Minibinder variants against UPF0250 protein mma_3250

The target is UPF0250 protein mma_3250 from Janthinobacterium sp.

Target sequence: MSELDPTESLIEYPSDFPIKVMGLAHDQFVPTIIDVVVVHDPEFHEGRIEQRPSSAGNYLSLTVTVRATSREQLDNLYRALSSHPMVKYVL

Starting binder sequence: GELEEEEGVLRIPRLGPDGPPVVIPLAGFEYDSDVLDMLLEQLRENTTNSPEFVETAIAIVERRLARLRQ

Here is the predicted structure of the unmutated complex.
């Protein structure tokens, strides 16, 4: 690692990249997020999702593992997820 | 800068210094420990940024939780 700083994020392309999508616990949340992600990763499917309910059960976090092919693709996906009304935050 | 963000936003450079930061609207979670606890767990799982940066982000969220729990 010849150049390391606190903000560095090293992403290889292509790779499997986990994105955490947090929203209200809602039975439409998973299907809705699948529809968003598939636009940016056409091979994506529900088998690439891990679900984690919050401790009190009010929220649901989805770890969606996407096939990242470029920074531009990830930028566009993060923007689409972050702007979605069902989403509280994306990480 | 990110520590002094009084508008309640946490910016995380998940895509590196040249990409736009991931923006977490902490102000929207001001009274919701359930959201903040989940966010803390997920920050601890972040392996794409340096451990030093991640620990700084964790401290910001922990301070909000501490204020909420007083």
């Amino acid at each position: 690692m010849s150049e390391l700083d606190p903000t560095e994020s090293l992403i290889e392309y292509p790779s499997d990249f986990p994105i955490k999508v947090m929203g209200l616990a809602h039975d439409q949340f998973v299907p809705t997020i699948i529809d968003v992600v598939v636009v940016h990763d056409p091979e994506f499917h529900e088998g690439r999702i891990e679900q984690r309910p919050s401790s009190a059960g009010n929220y649901l976090s989805l770890t969606v593992t996407v096939r990242a092919t470029s920074r531009e693709q990830l930028d566009n996906l993060y923007r689409a997820l972050s702007s979605h009304p069902m989403v509280k935050y994306v990480l | 800068g990110e520590l002094e963000e009084e508008e309640g936003v946490l910016r995380i450079p998940r895509l590196g210094p040249d990409g736009p930061p991931v923006v977490i609207p902490l102000a929207g979670f001001e009274y919701d420990s359930d959201v903040l606890d989940m966010l803390l767990e997920q920050l601890r799982e972040n392996t794409t940024n340096s451990p030093e940066f991640v620990e700084t982000a964790i401290a910001i969220v922990e301070r909000r939780l501490a204020r909420l729990r007083q």

Every structure and outcome here reflects a computed view of the interface, not a lab measurement.

One would expect the Val22Tyr, Gln42Tyr, Glu45Tyr variant to bind far more weakly than the template (the best design so far, here the starting binder). In the template, Val22 touches target Leu91, while on the binder's first helix Gln42 hydrogen bonds to target Ser61 and Tyr89 and Glu45 forms a salt bridge with target Arg52. The variant cannot be placed reliably on the target and is dropped. Added bulk and lost polar pairing are plausible causes, but no single mutation can be blamed.

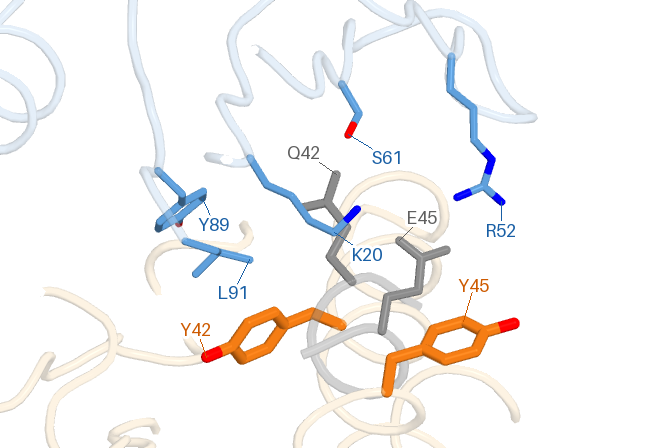
Gln42Tyr and Glu45Tyr, with old side chains in gray, new ones in orange, and target Lys20, Arg52, Ser61, Tyr89 and Leu91 in blue. Dashes in these pictures mark polar contacts in a single prediction; only those that persist from model to model count as bonds in the text.

Next to the template, the Val22Ile variant probably binds worse, as modelled. Either side chain reaches target Leu91 from the binder's second strand, but the pose shifts, bringing binder Leu15 against target Leu10, Ile11 and Phe17. The extra methyl group may fit awkwardly, and Val22 stays.

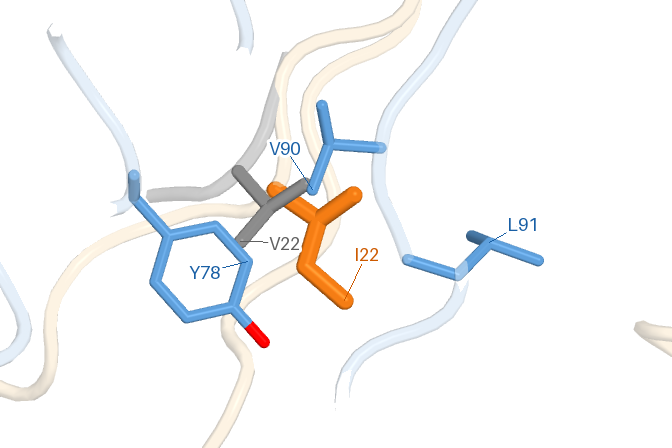
Val22Ile with target Tyr78, Val90 and Leu91.

Here the binder carries Leu15Lys, which is predicted to outperform the template in binding. This loop position only grazes the target, at Ser9 before and Leu10 after. Elsewhere, binder Val35 gains contact with target Met22, and binder Gln42 with target Leu91. Lysine may suit a position at the interface's edge better than leucine does. This variant becomes the template.

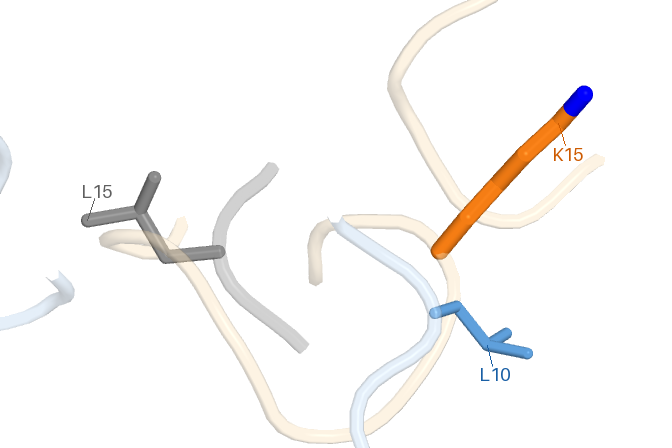
Leu15Lys with target Leu10, the old binder overlaid on the new pose.

Compared with the template, the Gly16Tyr, Gln42Asp variant would be expected to bind more weakly. Where the loop glycine has no lasting contact, Tyr16 lies against target Ile11, Arg71, Leu74, Asp75 and Tyr78. Binder Asp42 keeps the hydrogen bonds to target Ser61 and Tyr89 and adds a salt bridge to target Arg52. However, the binder moves and its Pro20 leaves target Leu74 and Asp75, which may offset those gains. The template is unchanged.

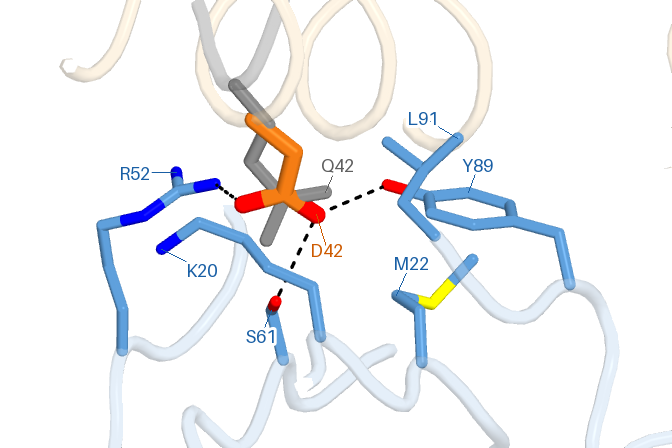
Gln42Asp with target Lys20, Met22, Arg52, Ser61, Tyr89 and Leu91.

Beside the template, the Ile12Leu, Arg64Tyr variant is predicted to bind about equally well. These positions, on the binder's first strand and second helix, have no persistent target contact before or after, which may explain the tolerance. Neither mutation is kept.

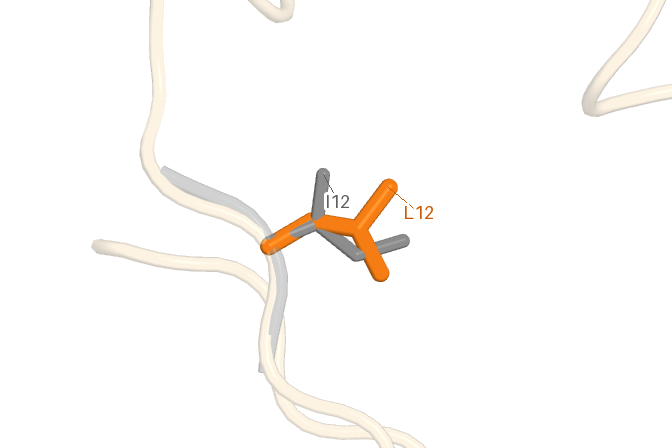
Ile12Leu, with no target residue near enough to draw.

A binder carrying Pro20Leu, Asp32Val and Gln42Ser falls far short of the template in predicted binding. In the binder's loops, Pro20 rests on target Leu74, Asp75 and Tyr78, and Asp32 hydrogen bonds to target Tyr59. In the altered pose, neither replacement holds a contact. Binder Ser42 still touches target Lys20 but loses the hydrogen bonds to target Ser61 and Tyr89, perhaps for lack of reach. These effects cannot be separated, and the variant is dropped.

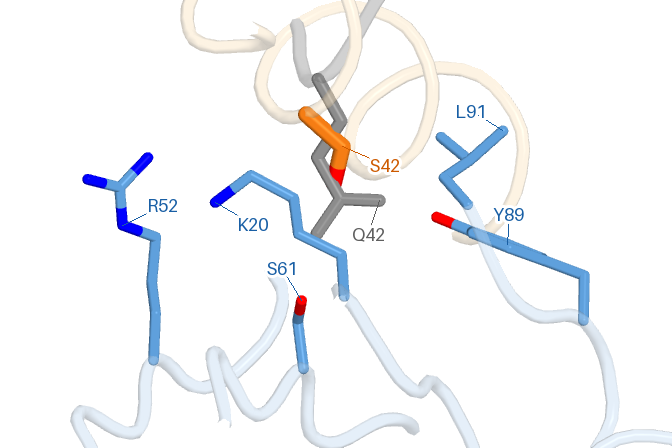
Gln42Ser with target Lys20, Arg52, Ser61, Tyr89 and Leu91.

One would expect the Met38Gln variant to bind about as tightly as the template. On the binder's first helix, methionine lies across target Arg52, Ser54 and Ser61. Glutamine covers target Met22, Ser54 and Ser61 and hydrogen bonds to the backbone of target Arg52. Its similar length and added polar bond seem to make an even trade. Met38 stays.

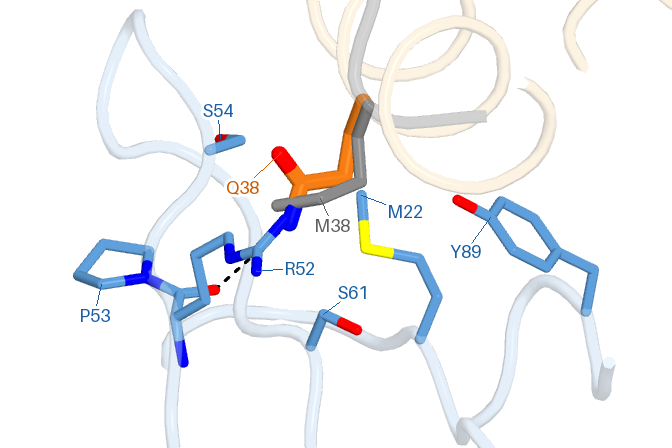
Met38Gln with target Met22, Arg52, Pro53, Ser54, Ser61 and Tyr89.

Next to the template, the Arg14Asp variant is computed to bind about equally well. This loop residue exchanges contact with target Phe17 for a salt bridge to target Arg71, while binder Asp34 loses its hydrogen bonds to target Asn58. The gains and losses may cancel, and Arg14 stays.

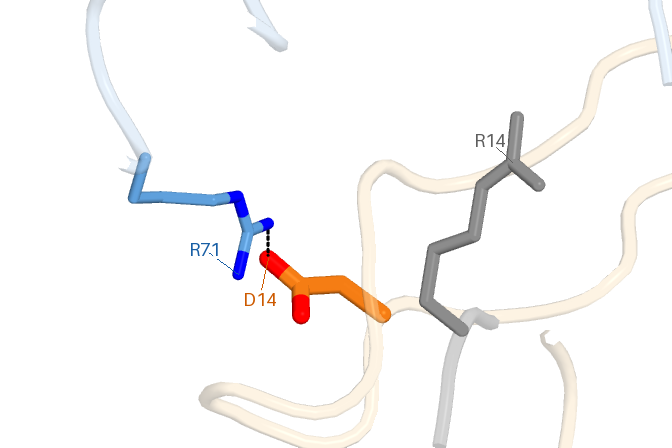
Arg14Asp with target Arg71, the old binder overlaid on the new pose.

With Ile24Arg and Gln42Glu, the binder is predicted to underperform the template. Strand residue 24 only brushes the target in either form. Binder Glu42 retains glutamine's hydrogen bonds and adds salt bridges to target Lys20 and Arg52, but the pose changes and binder Phe29 comes off target Tyr89. The new charge pairs may not repay the disturbed packing. Neither mutation is kept.

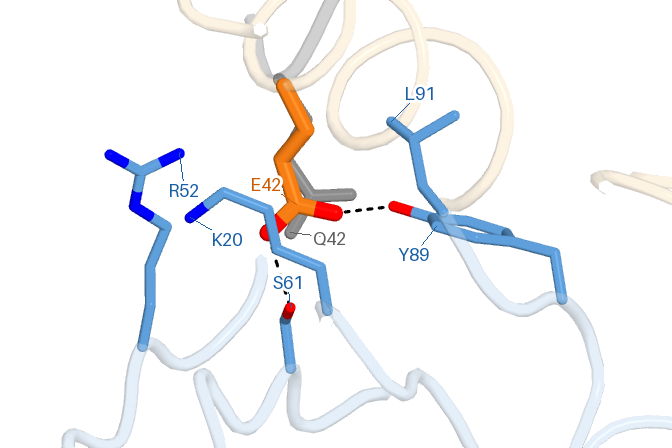
Gln42Glu with target Lys20, Arg52, Ser61, Tyr89 and Leu91.

The Phe53Tyr variant would be expected to bind more tightly than the template. Neither ring, on the binder's second helix, has a lasting target contact. Elsewhere, the backbone of binder Asp18 gains a hydrogen bond to target Tyr13, and binder Gln42 leaves target Leu91. The contacts do not clearly explain the improvement. This variant becomes the template.

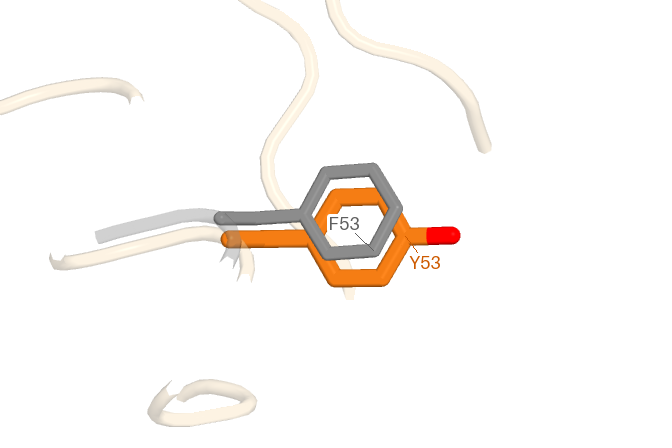
Phe53Tyr, with no target residue near enough to draw.

Against the template, the Pro25Trp variant is modelled to bind worse. Proline, on the binder's second strand, skims target Lys88 and Tyr89, whereas tryptophan finds no stable partner. Binder Asp18 also loses its bond to target Tyr13. Proline's rigidity may help position the strand and preceding loop, and it is retained.

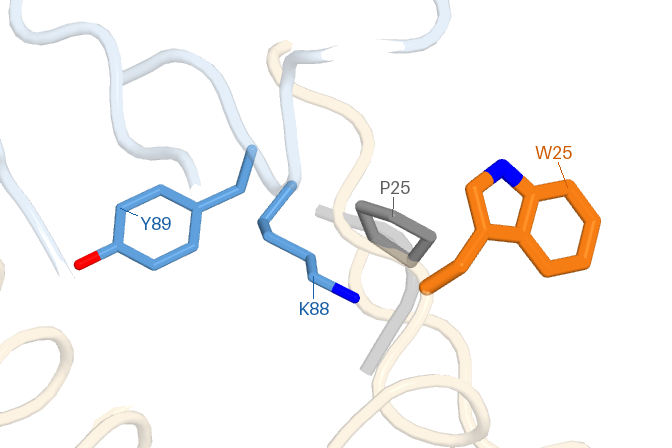
Pro25Trp with target Lys88 and Tyr89.

Here the binder carries Asp18Gln and Pro25Asp, and it underperforms the template in predicted binding. Loop residue Gln18 keeps the backbone bond to target Tyr13 and adds packing and a hydrogen bond at target Ile11, while binder Asp25 makes no lasting contact. The result fits a preference for proline at 25, although Gln18 could also contribute. Both mutations are dropped.

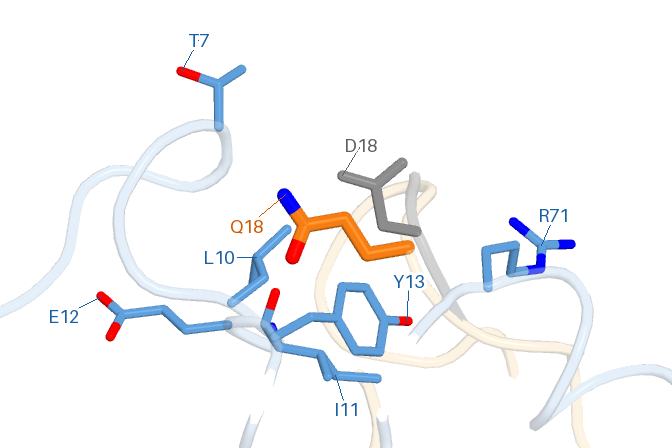
Asp18Gln with target Thr7, Leu10, Ile11, Glu12, Tyr13 and Arg71.

One would expect the Gly16Tyr, Pro20Ile, Val35Ala variant to bind more tightly than the template. Where glycine only grazes target Leu10, Tyr16 settles against target Ile11 and Phe17. Binder Ile20 keeps contact with target Asp75 and Tyr78, trades target Leu74 for Arg79, and hydrogen bonds through its backbone to target Asp75, plausibly using the amide hydrogen that proline lacks. On the first helix, binder Ala35 retains target Tyr59 but no longer reaches Tyr89. A better loop fit may explain the gain, though no mutation is isolated. All three enter the template.

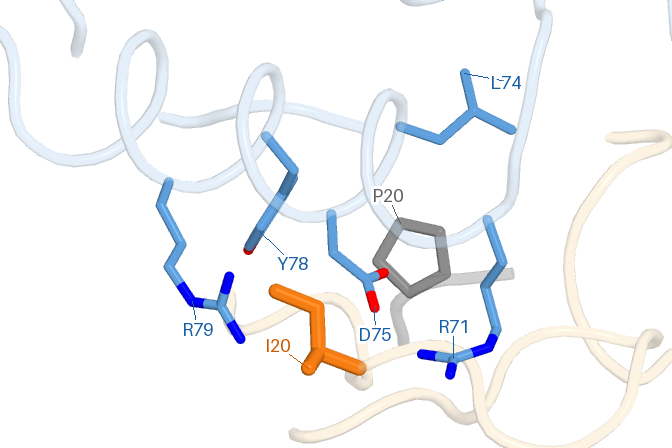
Pro20Ile with target Arg71, Leu74, Asp75, Tyr78 and Arg79.

Next to the template, the Ser33Pro, Gln42Asp variant is predicted to bind slightly better. Binder residue 33 has no persistent target contact either way and sits at the start of the first helix, where proline is often tolerated. Binder Asp42 preserves the hydrogen bonds to target Ser61 and Tyr89 and adds salt bridges to target Lys20 and Arg52, while binder Glu45 loses its own bridge to that arginine. Since Asp42 also appears in an earlier, less favorable variant, any benefit seems to depend on context. Both mutations enter the template.

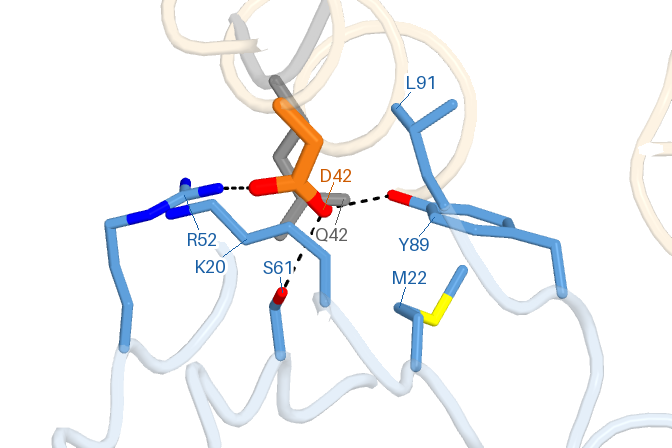
Gln42Asp with target Lys20, Met22, Arg52, Ser61, Tyr89 and Leu91.

A binder carrying Leu39Trp is predicted to underperform the template by a wide margin. Both residues contact target Tyr89 from the first helix, but the binder's loop rearranges: Tyr16 leaves target Ile11 and Phe17, and Ile20 loses its backbone bond to target Asp75. The bulky indole may disturb how the binder seats. Leu39 stays.

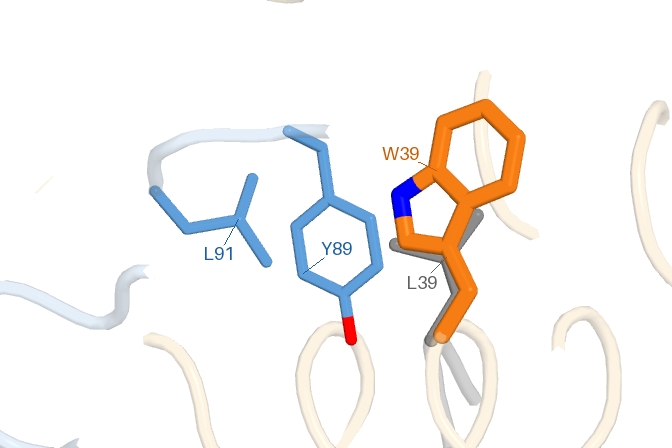
Leu39Trp with target Tyr89 and Leu91.

The best design overall carries Leu15Lys, Gly16Tyr, Pro20Ile, Ser33Pro, Val35Ala, Gln42Asp and Phe53Tyr. It is predicted to bind far better than the starting binder, with a confidently modelled interface.

Final binder sequence: GELEEEEGVLRIPRKYPDGIPVVIPLAGFEYDPDALDMLLEDLRENTTNSPEYVETAIAIVERRLARLRQ

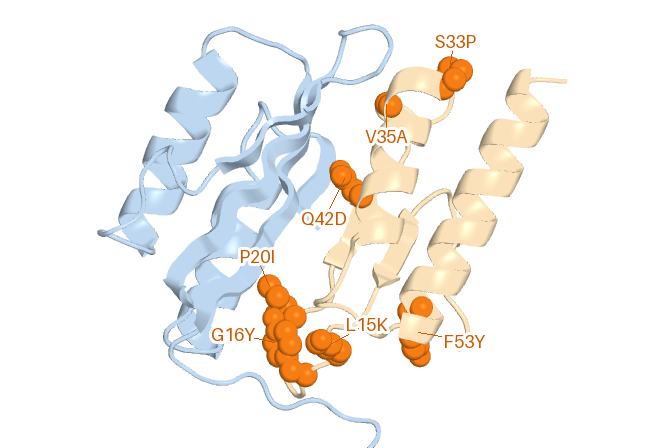
The final complex, with the target in pale blue, the binder in pale orange, and side chains that differ from the start as orange spheres.

The predictions favor a first helix that brings both polar and nonpolar side chains to the target's sheet and adjoining loop. Binder Asp32 hydrogen bonds to target Tyr59, and binder Asp34 to the target loop from Ser54 to Asn58. Binder position 38 accepts a long, flexible methionine or glutamine, and Leu39 suits target Tyr89. At binder position 42, the favored designs have glutamine or aspartate bonding to target Ser61 and Tyr89, with aspartate also pairing with target Lys20 and Arg52.

In the binder's loop and second strand, the predictions favor a combination of an aromatic residue at 16 against target Ile11 and Phe17, an aliphatic residue at 20 against the target helix, valine at 22 against target Leu91, and proline at 25. Binder Lys15 and Tyr53 are favored despite little or no direct contact. The predictions argue against tryptophan at binder positions 25 and 39, probably against extra bulk at 22, and against replacing several polar anchors at once.